# Substitutions in a minibinder against RecX

The target was RecX, a bacterial regulator of the recombinase RecA.

Target sequence: MKPSIDQTDEQSDDRSNDAQQAEEVLVRLMARREHSAQELRQKLKQRGFDHNVVELVLEKAQQQGWQSDQRFAQVWVRTCIARGDGARKINAQAQQKGLSSELIQQALAAEQPNWSDACFERLLRKFGEQPPQDQKQRDKIMRHLLQRGFSFDEIKRALERQRQGDAD

The site comprised a mostly helical stretch from Q20 to E34, together with Q64, G65 and W66. A 68-residue minibinder faced it with two helices.

Starting binder: MISEEEREAIVRALKYIYINLYRAALEKLDEEARRLGLSPEEIREAREELEEIFDTLFEAIKRLARSS

All structures and outcomes were computed, with each substitution's effect inferred from a predicted interface rather than measured. Each round modified the best design so far, called the template, which changed only when a variant outranked it.

## Round 1: Y16->W

Binder Y16, in helix 1, lay against target W66. Y16->W kept predicted affinity about the same. The tryptophan only grazed W66, so its larger ring apparently added nothing useful.

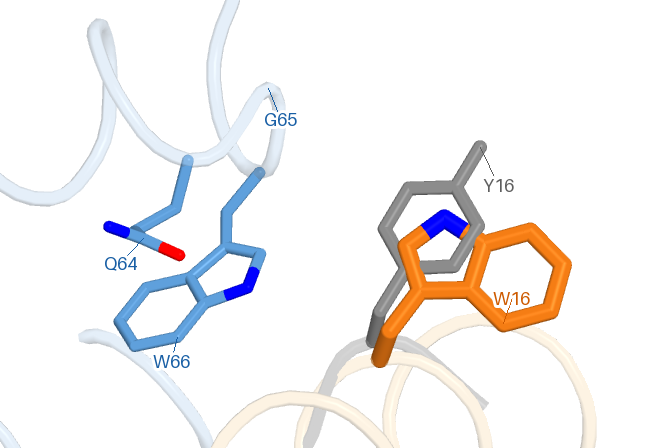
Y16->W near target Q64, G65 and W66, with the old side chain gray, the new one orange and target residues blue. The close-ups each come from a single predicted structure, whose polar contacts are dashed; the text goes by what most predictions agree on, which may be fewer bonds.

## Round 2: R23->N and L26->D

In helix 1, binder R23 hydrogen-bonded to the backbone of target M30 and A31, touched R33 and formed a salt bridge with E34. Binder L26 rested against target R32. Owing to these substitutions, the modelled complex weakened greatly, and no reliable pose emerged. Shortened reach at 23 or lost nonpolar surface at 26 could have been responsible.

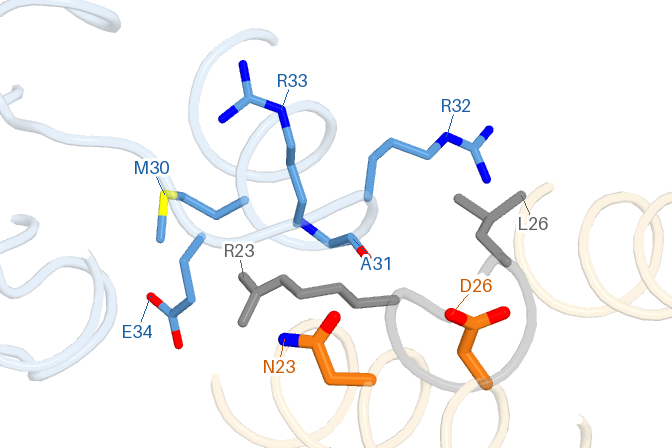
R23->N and L26->D beside target M30 to E34.

## Round 3: R23->I and R66->Q

Binder R23 paired with target E34, and binder R66, in helix 2, with target E24. Predicted affinity with both replaced was severely compromised. The binder could not be placed confidently, perhaps partly because isoleucine cannot offer a side-chain hydrogen bond to the target backbone.

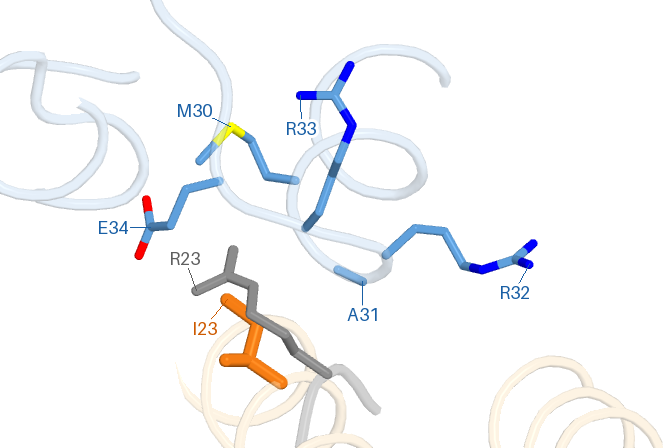
R23->I beside target M30 to E34.

## Round 4: D55->Y and R66->Y

Binder D55 and R66, both in helix 2, formed salt bridges with target R28 and E24, respectively. Given these substitutions, predicted binding dropped. Y55 made no lasting contact, Y66 touched target Q20, and binder E51 paired with target R32. These new contacts apparently did not repay the lost charge pairs.

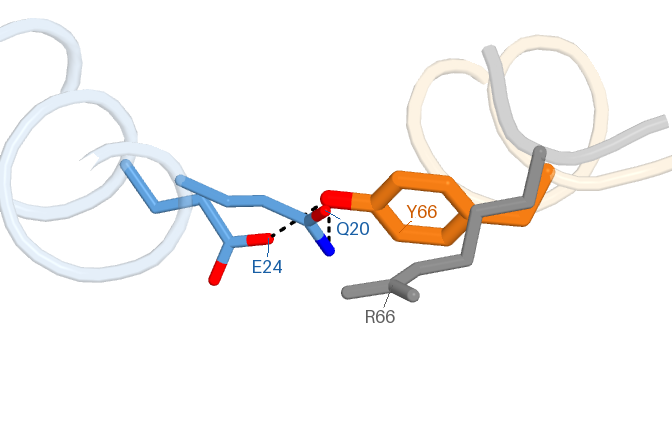
R66->Y near target Q20 and E24.

## Round 5: K15->R and Y18->E

In helix 1, binder K15 paired with target E23 and touched W66, while binder Y18 covered target V27 and A31. This variant's predicted binding was far weaker than the template's, with no dependable pose. Placing a charge against that nonpolar patch was the likelier cause, although it was not isolated.

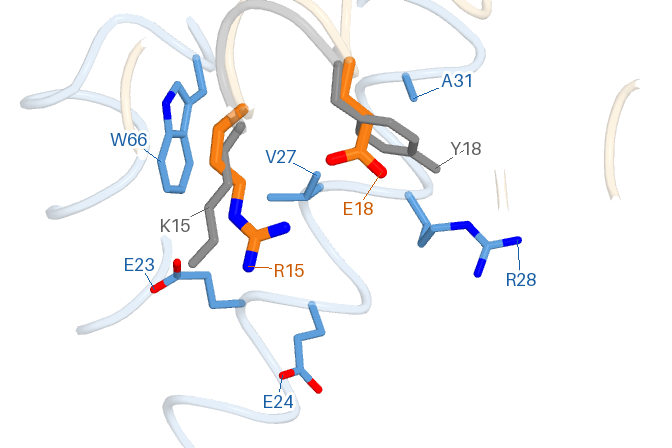
K15->R and Y18->E near target E23, V27, A31 and W66.

## Round 6: I19->F and R23->M

Binder I19, in helix 1, nestled among target V27, M30, A31 and W66, and binder R23 bonded to the backbone nearby. These substitutions, placed in the template, shifted predicted binding very unfavorably. The pose was uncertain, with extra bulk at 19 and lost polarity at 23 both plausible causes.

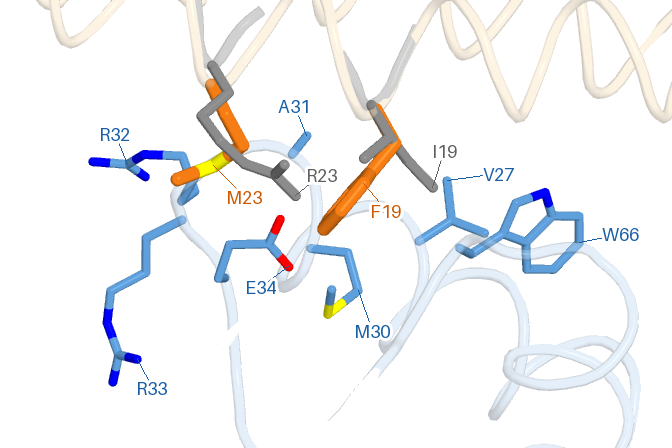
I19->F and R23->M, overlaid on the template's pose, near target V27, M30 to E34 and W66.

## Round 7: F58->M

Binder F58, in helix 2, lay across target E24, V27 and R28. The substitution left predicted affinity essentially unchanged. M58 still touched V27 and R28, suggesting that a sizeable nonpolar side chain sufficed. Binder I19 lost target A31, and binder E59 approached the like-charged target E24.

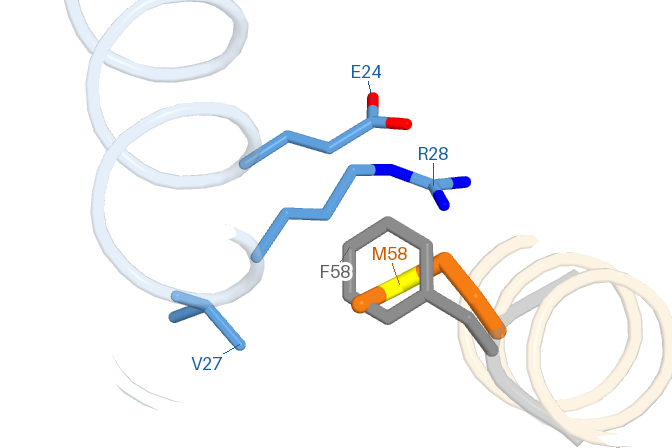
F58->M against target E24, V27 and R28.

## Round 8: Y18->V and R66->N

Binder Y18 covered target V27 and A31, and binder R66 paired with target E24. With these substitutions, the modelled complex weakened sharply and had no trustworthy pose. Valine may have been too small to cover the patch, though the salt bridge was removed too.

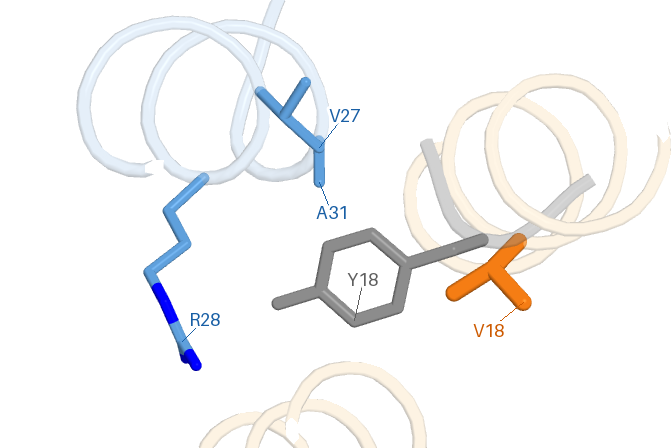
Y18->V near target V27, R28 and A31.

## Round 9: L26->Q and F58->Q

Binder L26 touched target R32, and binder F58 met target E24, V27 and R28. Predicted affinity for the double substitution was badly compromised. No convincing pose was found, probably because polar amides replaced hydrophobic packing at one or both positions.

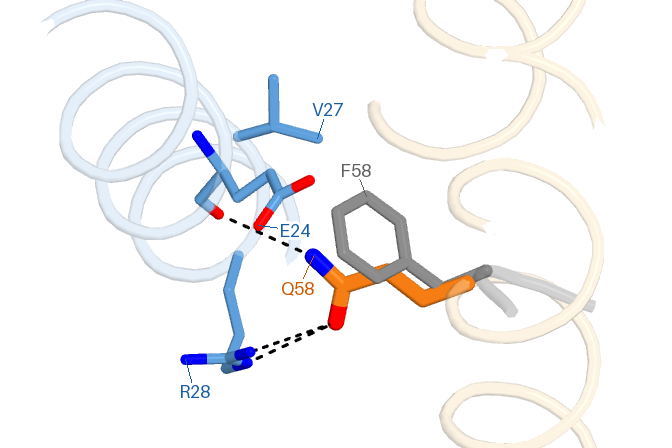
F58->Q near target E24, V27 and R28.

## Round 10: R12->P

Binder R12, in helix 1, touched and hydrogen-bonded to target Q64. Given R12->P, predicted binding rose, and the variant became the template. P12 stayed against Q64 and gained a backbone hydrogen bond to target W66, while binder Y16 reached target G65. The compact residue may have let the helix settle closer to this loop.

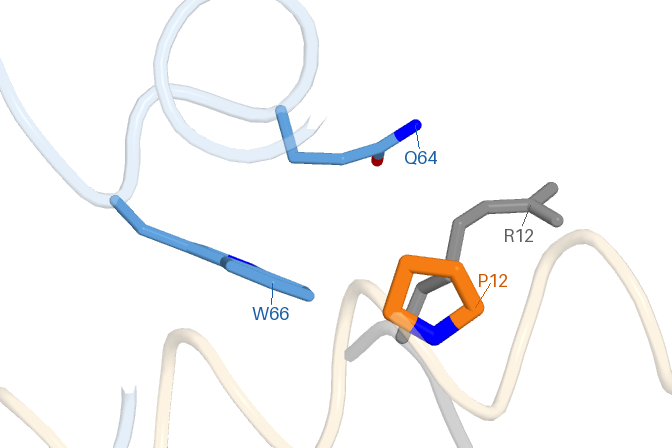
R12->P beside target Q64 and W66.

## Round 11: I19->F

Binder I19 sat among target V27, M30, A31 and W66. With this substitution alone, predicted binding was much weaker than the template's. F19 lost V27, and binder Y18 and L26 lost target A31 and R32, respectively. The ring was probably too bulky and displaced its neighbors.

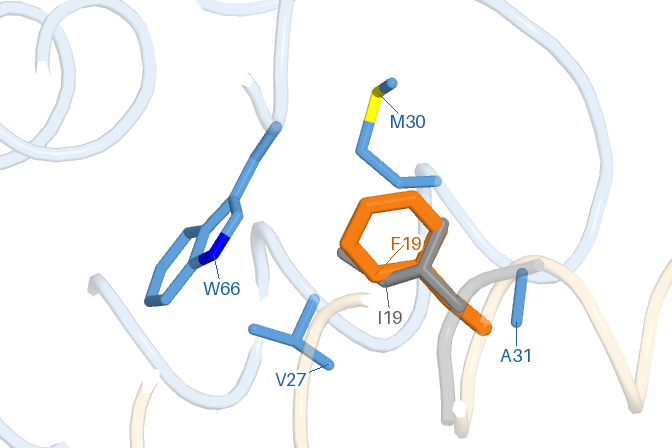
I19->F among target V27, M30, A31 and W66.

## Round 12: D30->E

Binder D30, in helix 1, had no persistent contact with the target. D30->E left predicted binding about where it was. Binder K15 picked up target V27, but E30 also stayed clear of the interface, which likely explained the indifference.

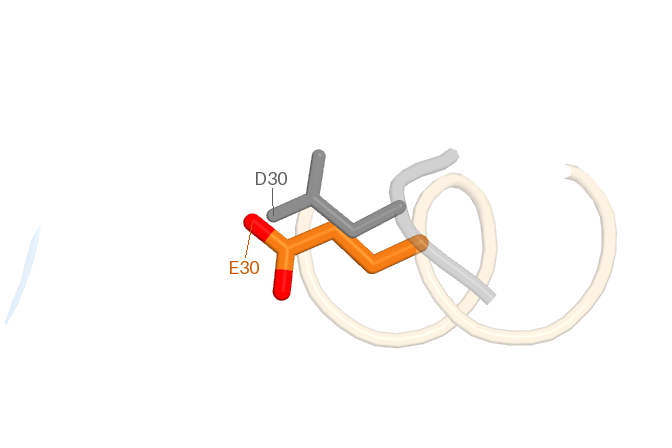
D30->E, with no target residue close enough to show.

## Round 13: K15->R and R23->Y

Binder K15 met target E23 and W66, while binder R23 engaged target M30, A31, R33 and E34. Together, the substitutions greatly lowered predicted affinity. No pose was well supported. Arginine preserved the charge at 15, so a rigid ring crowding the target backbone at 23 seemed the likelier problem.

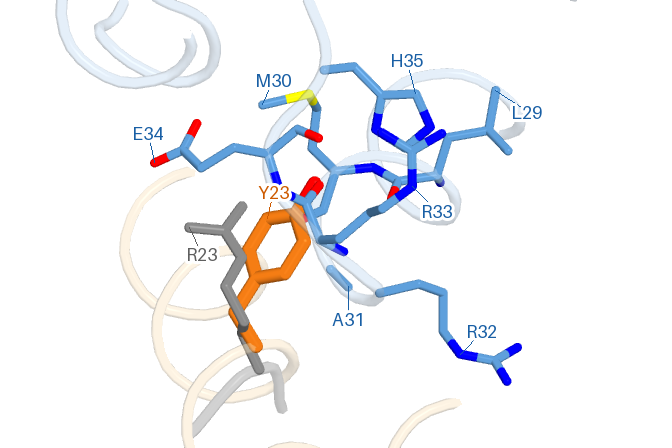
R23->Y, overlaid on the template's pose, beside target L29 to H35.

## Round 14: L26->D and F58->N

Binder L26 leaned on target R32, and binder F58 spanned target E24, V27 and R28. Owing to these substitutions, the modelled complex weakened markedly. D26 lost touch with the target, N58 only hydrogen-bonded to E24, and binder R23 lost its backbone bond to target A31. Binder Y22 and E51 gained polar contacts with R32, which apparently could not replace nonpolar packing.

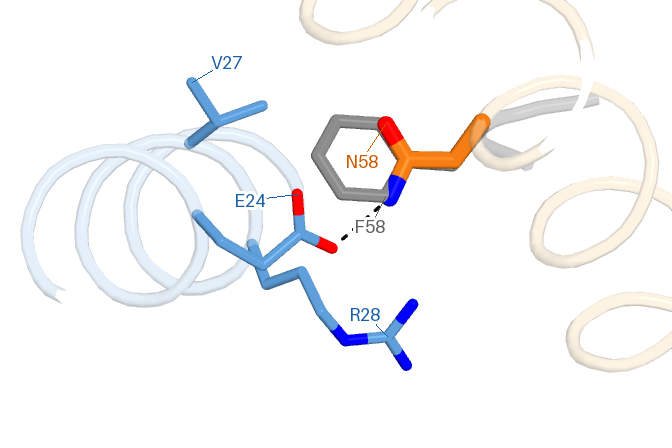
F58->N near target E24, V27 and R28.

## Round 15: K15->Y and R23->Q

Binder K15 and R23 formed salt bridges with target E23 and E34, besides their contacts with target W66 and the M30 to R33 stretch. Predicted affinity improved, and both substitutions joined P12 in the template. Y15 lay against target V27 and W66. Q23 kept the hydrogen bonds to the M30 and A31 backbone, and binder R66 took over from K62 in pairing with target E24.

Both original salt bridges were thus dispensable here. Added hydrophobic cover and preserved backbone bonding plausibly explained the gain, but neither substitution could be credited alone.

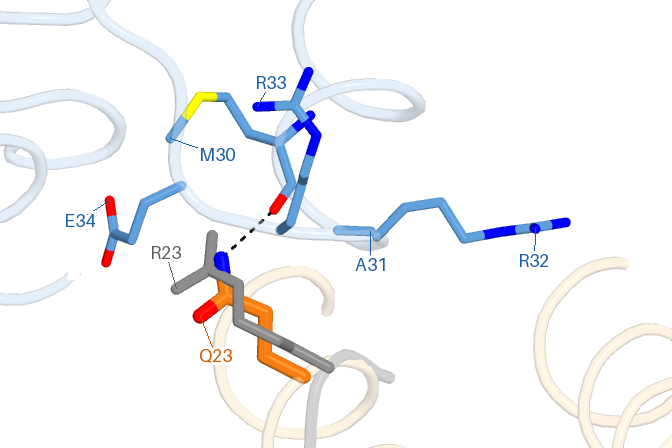
R23->Q beside target M30 to E34.

## Round 16: P12->D and Y22->V

Binder P12 met target Q64 and W66. Binder Y22, in helix 1, touched target A31 and hydrogen-bonded to R32. Given these substitutions, predicted binding stayed roughly level. D12 kept the backbone bond to W66 and paired with target K60, but neared the like-charged target E23. V22 retained only A31. Gains and losses may have cancelled.

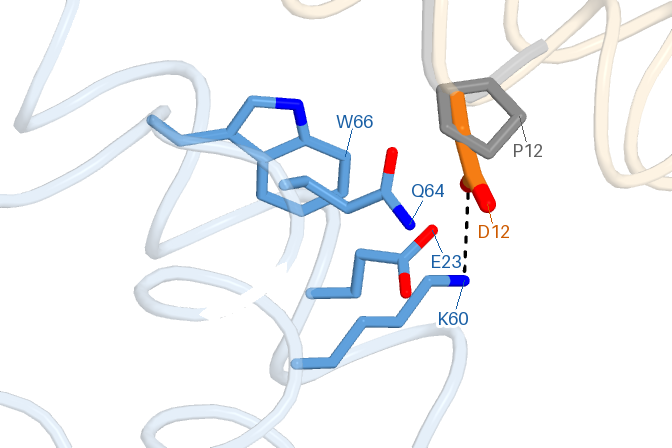
P12->D near target E23, K60, Q64 and W66.

## Round 17: E51->Y and F58->N

In helix 2, binder E51 paired with target R32, and binder F58 covered target E24, V27 and R28. This variant's predicted binding fell far below the template's, and its pose was unresolved. A polar residue at 58 was again suspect, although the lost salt bridge may have contributed.

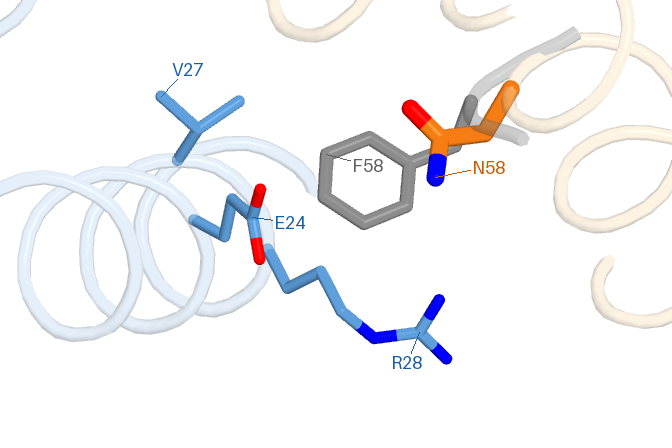
F58->N, overlaid on the template's pose, near target E24, V27 and R28.

## Round 18: Y22->F and S67->A

Binder Y22 touched target A31 and hydrogen-bonded to R32, while binder S67, in the terminal loop, made no stable contact. The substitutions left predicted binding about where it was. F22 still touched both residues and A67 remained free, so the tyrosine hydroxyl seemed expendable.

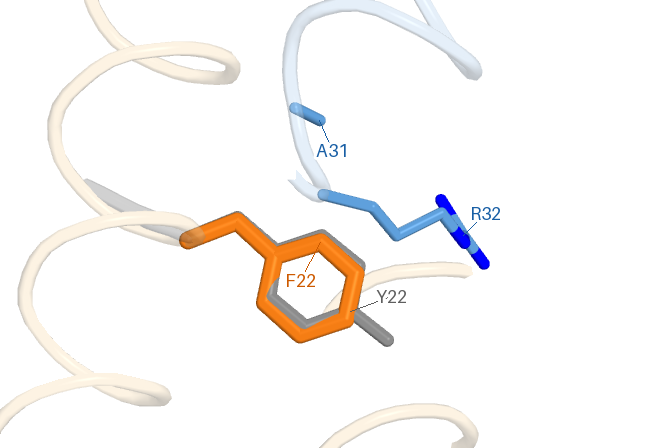
Y22->F against target A31 and R32.

## Round 19: Y15->R and Y16->W

Binder Y15 lay against target V27 and W66, and binder Y16 against target G65 and W66. The substitutions kept predicted affinity about the same. R15 retained that packing and added salt bridges to target E23 and E24, W16 touched only W66, and binder E59 paired with target R28. The extra charge pairs brought no net gain, for reasons the contacts did not reveal.

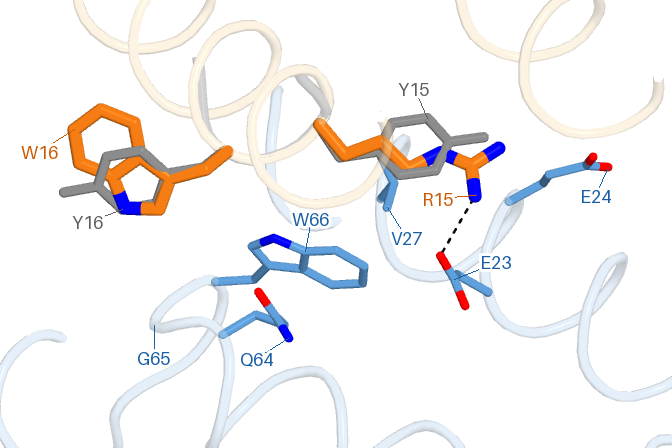
Y15->R and Y16->W near target E23, E24, V27 and Q64 to W66.

## The resulting design

The best design was the round 15 template, carrying R12->P, K15->Y and R23->Q. It ranked far above the start, and its interface was predicted with confidence.

Final binder: MISEEEREAIVPALYYIYINLYQAALEKLDEEARRLGLSPEEIREAREELEEIFDTLFEAIKRLARSS

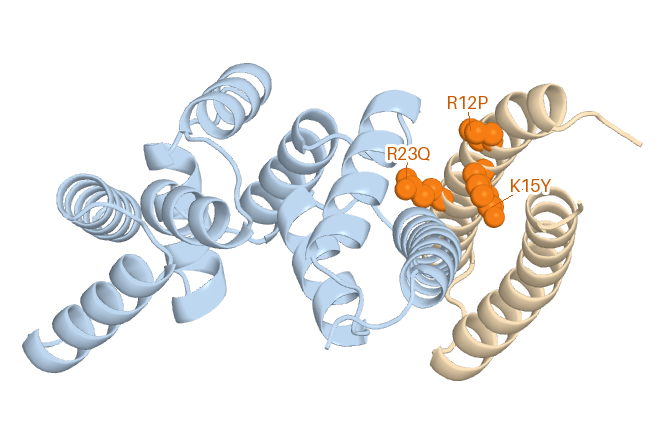
The final complex, with the target pale blue, the binder pale orange and the altered side chains as orange spheres.

## What RecX wants from a binder

The predictions favored nonpolar cover over target V27, M30, A31 and W66. In the binder, this meant isoleucine rather than the bulkier phenylalanine at 19, and phenylalanine or methionine at 58. Keeping Y18 and L26 also looked advisable. Replacing either, or making 58 polar, always accompanied large predicted losses, though only in paired substitutions.

Binder position 23 appeared to need a long, flexible hydrogen-bond donor, glutamine or arginine, for the backbone of target M30. Variants with asparagine, isoleucine, methionine or tyrosine there fared poorly, each alongside another substitution. Proline was favored over arginine at binder position 12, where aspartate also kept the backbone bond to target W66. Position 15 accepted tyrosine or arginine against target V27 and W66, and positions 16, 22, 30 and 67 tolerated the changes tried.

At the rim, the predictions tentatively favored keeping binder E51, D55 and R66 opposite target R32, R28 and E24. They gave no support for trading the central packing for additional polar contacts.